Client: How does a binder grip a site where histidines and acidic side chains, which need polar partners, lie beside exposed greasy ones? My target is a luciferase domain-containing protein from Chloroflexota.

Target sequence: MSVLNAQNQITAAVLSWEGASAVPHRFGGTEYRLGQRELGHIHGDHLVDIPFPSKVRAEIVAAGEAAPHHILPESGWVSFYLREASDIPRAIALLERSYHIALQQRRRRSSAESGS

Starting minibinder, 75 residues: MSDEDDEEESKRILKKIIKEVIKEVRKITKDPKEQEKLAKKIFRKKAKKYQRRNNLSPSDFSDAYFYVLDKLKKQ

Predicted starting complex, target first:
């Protein structure tokens, strides 16, 4: 199951976030990044894989907002299937949550380096 | 240098998994729906085995899995 043009719409949304980028992966798919930190990964118009800290992942799965990763369910990643058009903003919201966590982690490292 | 060596090794492992899954699936069934079910089952088992030995990410395995499905559809 897939949603027409979902990859293009989701990629456009991610690229609108400061510092975010999209790179092709060698076996297909598109990886979203903040610097070297992976925000998530989309496979065509049908699936998004997103990493989260374990506590956040457990909340997302318990709320029914995404499933455990479809290949490695114990990995700390979730899988979100695109089945209808309303799933596009839901996928964007999950990726944006990953983005803000990555920003928070970057900020912690930056403050540790400079005498602030 | 060592980062590029690790990436090349990861690529080899993923290619090996892809080839093994396609070969095993084709040996068992020609039915496209059964091929997809079987490919997922076999791929998950191999991914778990190789992740314990290597530092491959879930996204690497997802990409390789969808590549398997694409190759099975074209044959």
């Amino acid at each position: 199951m897939s949603v027409l043009n979902a990859q293009n719409q989701i990629t456009a949304a991610v690229l609108s976030w400061e510092g975010a980028s999209a790179v092709p992966h060698r076996f297909g798919g598109t990886e979203y990044r903040l610097g070297q930190r992976e925000l998530g990964h989309i496979h065509g118009d049908h699936l998004v894989d997103i990493p989260f800290p374990s506590k956040v992942r457990a909340e997302i799965v318990a709320a029914g907002e995404a499933a455990p990763h479809h290949i490695l369910p114990e990995s700390g990643w979730v899988s979100f299937y695109l089945r209808e058009a309303s799933d596009i903003p839901r996928a964007i919201a999950l990726l944006e949550r990953s983005y803000h966590i990555a920003l928070q982690q970057r900020r912690r490292r930056s403050s540790a380096e400079s005498g602030s | 240098m060592s980062d590029e060596d690790d990436e090349e090794e990861s690529k080899r492992i993923l290619k090996k998994i892809i080839k093994e899954v396609i070969k095993e699936v084709r040996k068992i069934t020609k039915d496209p729906k059964e091929q997809e079910k079987l490919a997922k089952k076999i791929f998950r088992k191999k991914a778990k085995k190789y992740q314990r030995r290597n530092n491959l990410s879930p996204s690497d395995f997802s990409d390789a899995y969808f590549y398997v499905l694409d190759k099975l559809k074209k044959q």

Consultant: It has to cover the greasy groups while replacing the hydrogen bonds that polar groups lose with their water. This binder lays helix 3 across the target's histidines, with helix 1 beside target F27 and helix 2 beside target I71 and L72. All structures and binding effects here are computed predictions, not laboratory measurements.

Client: Does the binder hold on more tightly with E7M, K15N and Y65L?

Consultant: Seemingly not; its predicted grip loosens greatly. Binder E7 forms a salt bridge with target R26, K15 rests on target F27, and Y65 covers target H70 and I71. Methionine cannot keep that bridge, and leucine offers less surface than tyrosine, but the variant has no reliable placement, so the blame is unresolved.

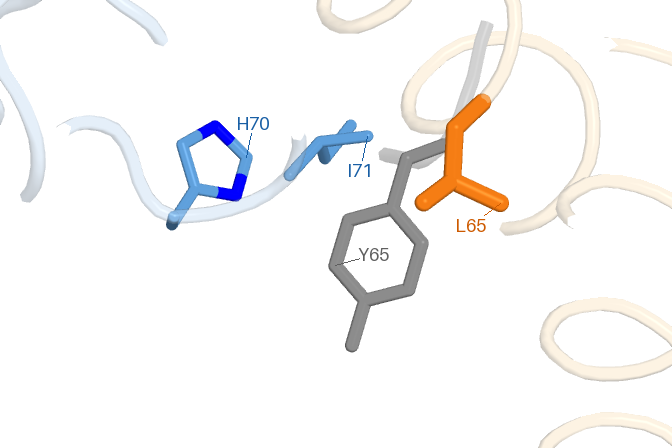
Binder Y65L beside target H70 and I71, with the old side chain gray, the new one orange and target residues blue. Only one of the repeated predictions is pictured each time, with dashes for its possible hydrogen bonds; the description keeps to bonds found in a majority of the models.

Client: True or false: K11I, F43M and Y67F would boost affinity.

Consultant: True, predicted affinity goes up, making this the incumbent. Isoleucine keeps lysine's contact with target R26 without setting positive charge against positive charge. Binder M43 still meets target I71, and F67 still meets target F27. Relief of repulsion is plausible, though no mutation is isolated.

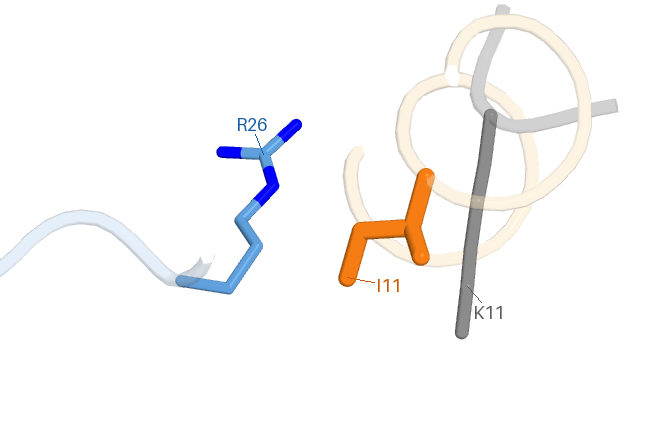
Binder K11I beside target R26.

Client: Would A47K, S57V and D60Y hurt the grip?

Consultant: Yes, modelled binding weakens sharply. In the incumbent, A47 sits against target L72, loop residue S57 grazes target E38 and W77, and D60 hydrogen-bonds to target H25. The replacements are all bulkier and may crowd the interface, but no trustworthy pose emerges to show it.

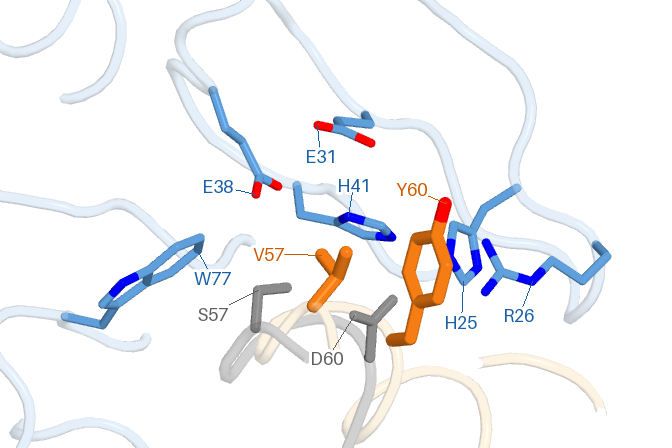
Binder D60Y and S57V, laid onto the earlier design's pose, near target H25, E38 and W77.

Client: Does the S10E, S62I variant bind less or more avidly than the incumbent?

Consultant: Far less avidly, by prediction, with no dependable binding geometry. Binder S10 only brushes target R26, whereas S62, on helix 3, hydrogen-bonds to target H43, D49 and H70. Isoleucine has no hydroxyl and needs more room, which makes S62I the likelier culprit.

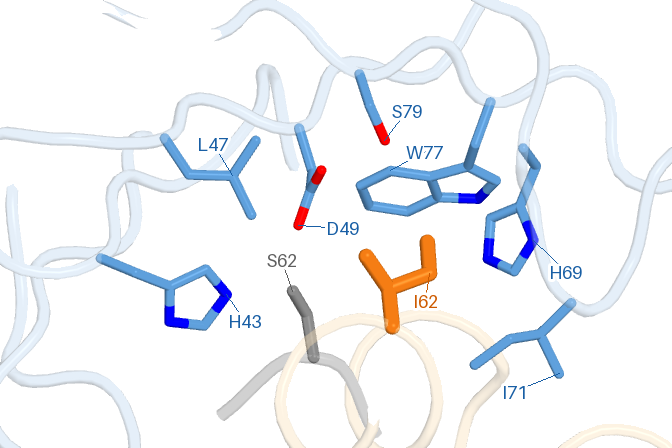
Binder S62I among target H43, D49 and H69.

Client: Do Q51H and D60R tighten the hold?

Consultant: Seemingly yes; predicted binding improves, and both carry forward. Binder H51 keeps glutamine's contact with target L72, while R60 merely skims target H25, giving up aspartate's hydrogen bond. Elsewhere, binder I11 reaches target F27, S62 trades target H43 for H69 as a bonding partner, and binder D63 lets go of target H25. These mixed shifts don't clearly explain the gain.

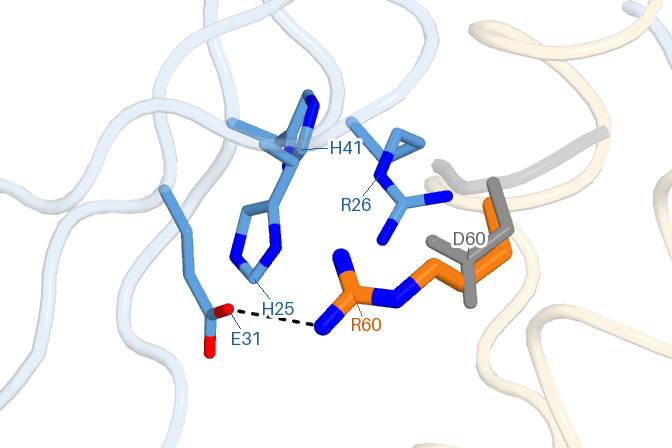
Binder D60R near target H25, R26 and E31.

Client: True or false: K40E with F61T would raise affinity.

Consultant: False; computed affinity falls steeply. On helix 2, position 40 loses its faint contacts with target H70 and Y81. Binder T61 still touches target I71 and L72, but presumably covers them less well than phenylalanine. Binder L14 and K15 also come off target F27, suggesting a wider disturbance.

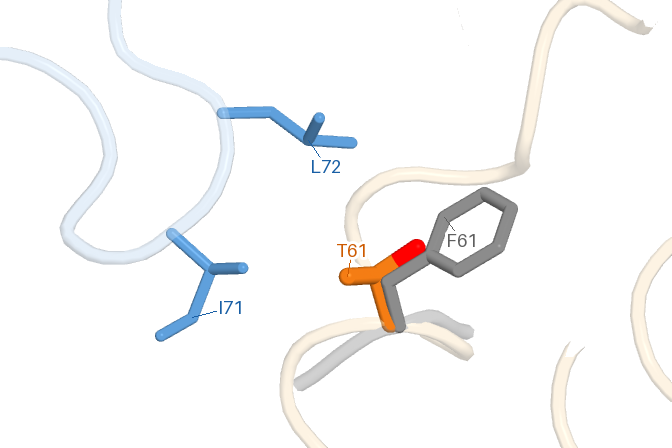
Binder F61T beside target I71 and L72.

Client: Would K15E and S59N harm binding in this round?

Consultant: Yes, they are expected to weaken it. Binder E15 turns repulsion from target R26 into a salt bridge, and N59 keeps serine's hydrogen bonds to target E38 and H41. The contacts don't account for the loss, though asparagine may fit less comfortably against target W77.

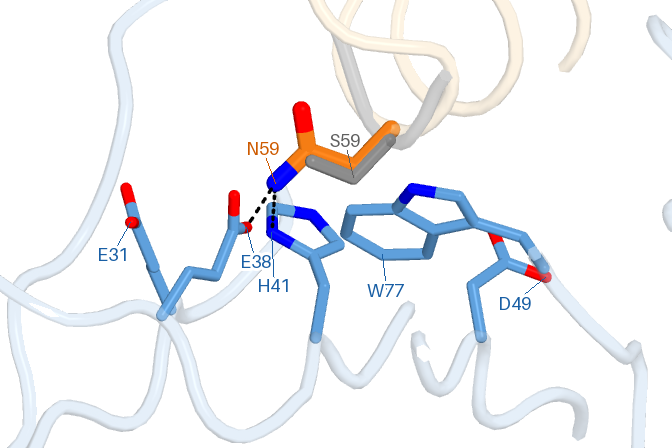
Binder S59N among target E38, H41 and W77.

Client: With L14F, K48W and R60Q, is binding less or more avid?

Consultant: Much less avid in the prediction. The incumbent's L14 leans on target F27, while its K48 and R60 lightly touch target L72 and H25, respectively. The new aromatic rings might be hard to accommodate, but the variant's position is too uncertain to tell.

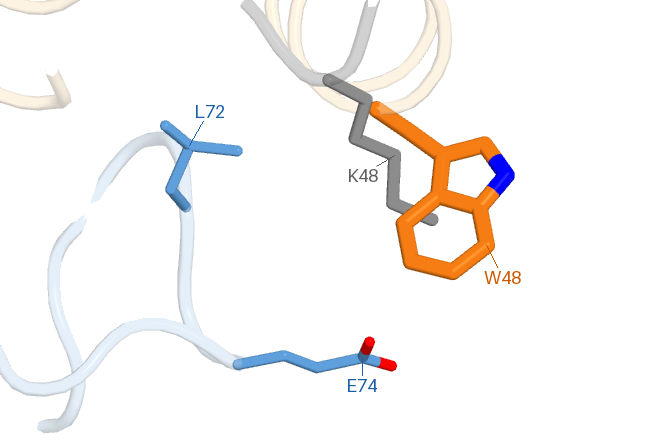
Binder K48W near target L72 and E74.

Client: Does the L14Y, K40H variant hold on more tightly?

Consultant: Seemingly not; its modelled grip is far looser. Binder Y14 loses leucine's contact with target F27. Binder H40 gains a hydrogen bond to the backbone of target H70, but binder R44 loses its own. Both aromatic replacements at 14 accompany large losses, hinting that leucine fits better, although neither comes alone.

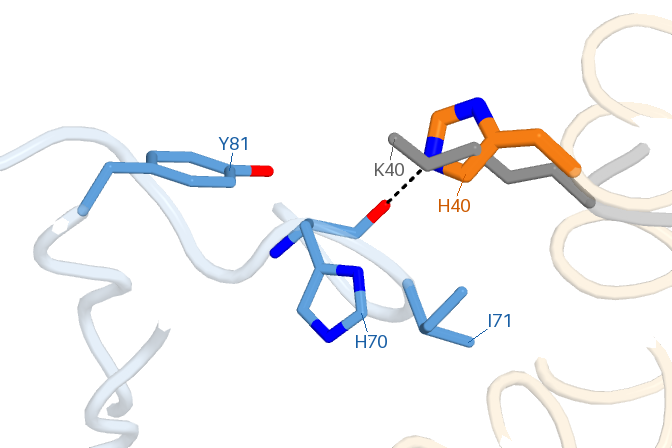
Binder K40H near target H70, I71 and Y81.

Client: True or false: K15E with R44Q would boost affinity.

Consultant: True, predicted affinity rises, and this becomes the incumbent. Binder E15 stays on target F27 and removes a positive charge near target R26. Binder Q44, like arginine, bonds to the backbone of target H70 and rests on target I71. Since K15E also appears in the losing pair with S59N, its partner evidently matters: S59N may hurt, R44Q may help, or both.

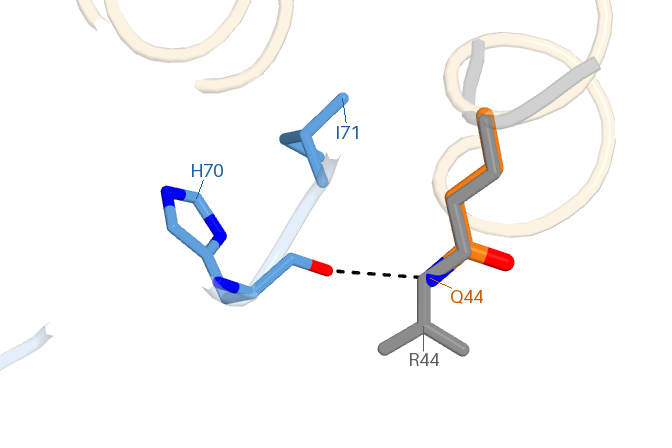
Binder R44Q beside target H70 and I71.

Client: Would E15F and Q44N hurt the grip?

Consultant: Yes, computed binding weakens. Binder F15 still meets target F27. Asparagine, a carbon shorter than glutamine, moves its hydrogen bond from the target's H70 backbone to its I71 backbone and stops packing against that isoleucine. Reach may therefore matter at position 44.

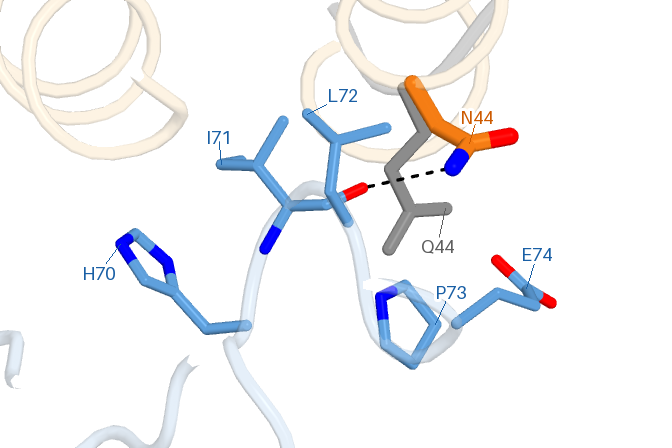
Binder Q44N near target H70, I71 and L72.

Client: Do R60N and F66H make binding less or more avid?

Consultant: Far less avid, as modelled. Binder N60 loses arginine's contact with target H25. Binder F66 spans target H43, H46, L47 and H70; histidine there adds hydrogen bonds to target H46 and H70 but leaves L47. Binder S62 also loses its bonds to target H69 and H70. The new polar contacts apparently fail to repay what is lost.

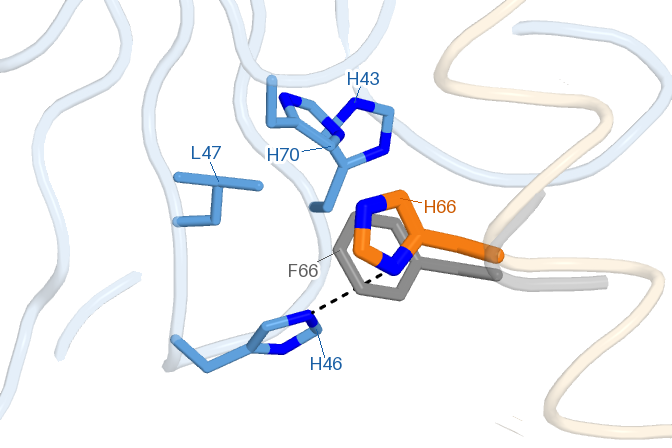
Binder F66H among target H43, H46, L47 and H70.

Client: Do A47L and D63M give a tighter hold?

Consultant: Seemingly not; the predicted hold slackens drastically, with no convincing docked arrangement. Methionine cannot reproduce binder D63's hydrogen bonds to target H41 and H43, and leucine may be too large where binder A47 meets target L72.

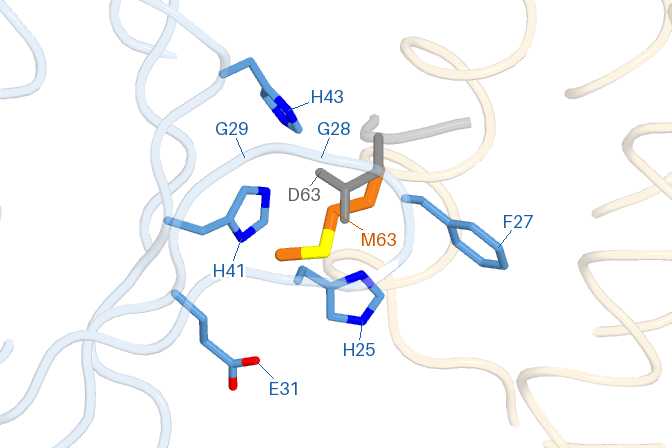
Binder D63M near target H25, F27, H41 and H43.

Client: True or false: D63M would raise affinity alongside I11Y and K40Y.

Consultant: False; expected affinity goes down. Binder M63 exchanges its histidine hydrogen bonds for packing against target H25, F27 and G28. Binder Y11 adds contact with target H25, and Y40 takes over binder Q44's bond to the target H70 backbone. Salt bridges appear elsewhere, but seemingly don't compensate.

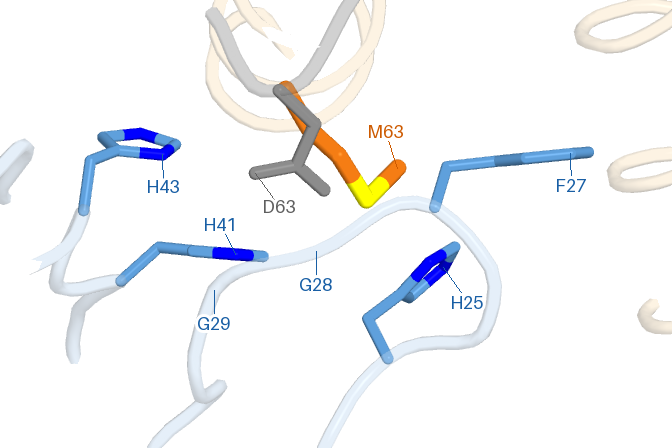
Binder D63M beside target H25, F27, G28 and H41.

Client: Would I11V, F61A and S62L damage the grip?

Consultant: Yes, severely, according to the prediction, which cannot place the variant reliably. Valine trims the side chain lying on target R26 and F27, and alanine removes a ring skirting target I71 and L72. Leucine removes the hydroxyl of binder S62, partner to target D49, H69 and H70. As with S62I, I suspect that serine's loss.

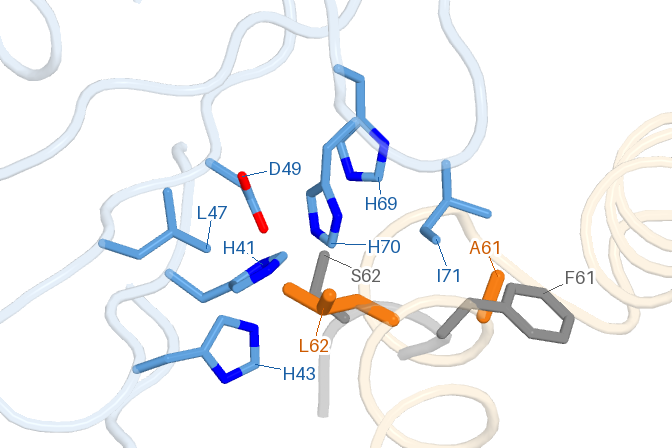
Binder S62L and F61A near target D49, H69, H70 and I71.

Client: Is the A47M, S57W variant less or more avid than the incumbent?

Consultant: Much less avid, by prediction, and its pose is unresolved. Binder A47 nestles against target L72, and S57 hydrogen-bonds to target E38. Every round enlarging either residue fares badly, which suggests limited room without proving it.

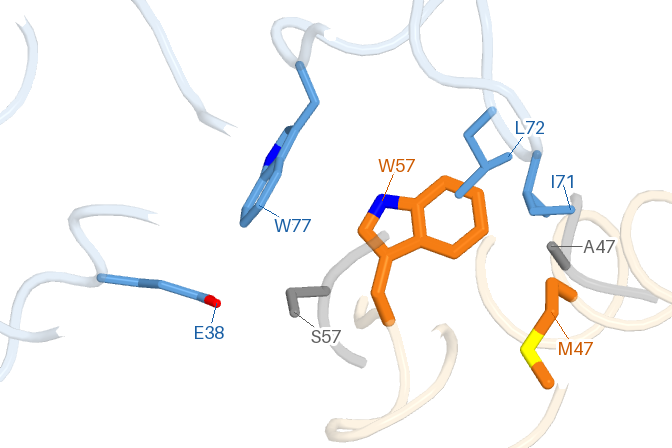
Binder S57W and A47M, laid onto the earlier design's pose, near target E38, L72 and W77.

Client: Does the L56I, S57A variant hold on more tightly?

Consultant: Seemingly yes; modelled binding improves, and both mutations stay. Binder loop position 56 has no lasting target contact before or after. Binder A57 gives up serine's bond to target E38 and settles against target W77. A small nonpolar group may suit that ring, though I56 could help by shaping the loop.

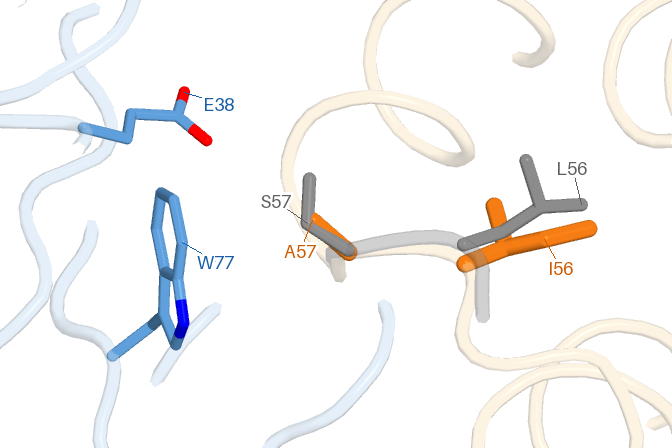
Binder S57A and L56I with target E38 and W77.

Client: Which design comes out best overall?

Consultant: That one, predicted to bind far better than the start, with a confidently modelled interface. It carries K11I, K15E, F43M, R44Q, Q51H, L56I, S57A, D60R and Y67F.

Final sequence: MSDEDDEEESIRILEKIIKEVIKEVRKITKDPKEQEKLAKKIMQKKAKKYHRRNNIAPSRFSDAYFFVLDKLKKQ

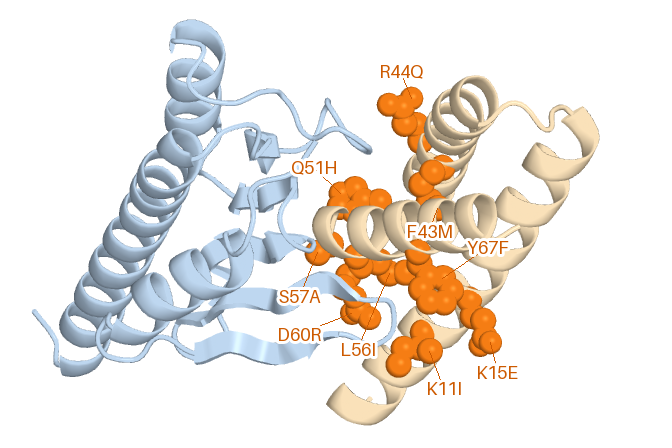
The whole final complex, with the target pale blue, the binder pale orange and side chains differing from the start as orange spheres.

Client: So what does this target want from a binder?

Consultant: The predictions favor a compact polar center on helix 3. Binder S59 bonds to target E38 and H41, binder S62 to target D49, H69 and H70, and binder D63 to target H41 and H43.

Around it they favor mostly nonpolar packing. Binder I11, L14, I18 and F67 gather on target F27, with no positive charge at 11 or 15 facing target R26. Binder M43, A47, H51, F61 and Y65 cover the target's H70 to L72 stretch, while binder Q44 is long enough to bond to its backbone and pack as well. Binder A57 and P58 meet target W77, and binder F66 reaches target L47.

Because the mutations come in groups, the cautions are inferences: avoid larger or greasy replacements in the polar center, bulk at 47 and 57, aromatics at 14, small side chains at 61 and a polar ring at 66. An added hydrogen bond or salt bridge does not by itself promise better predicted binding.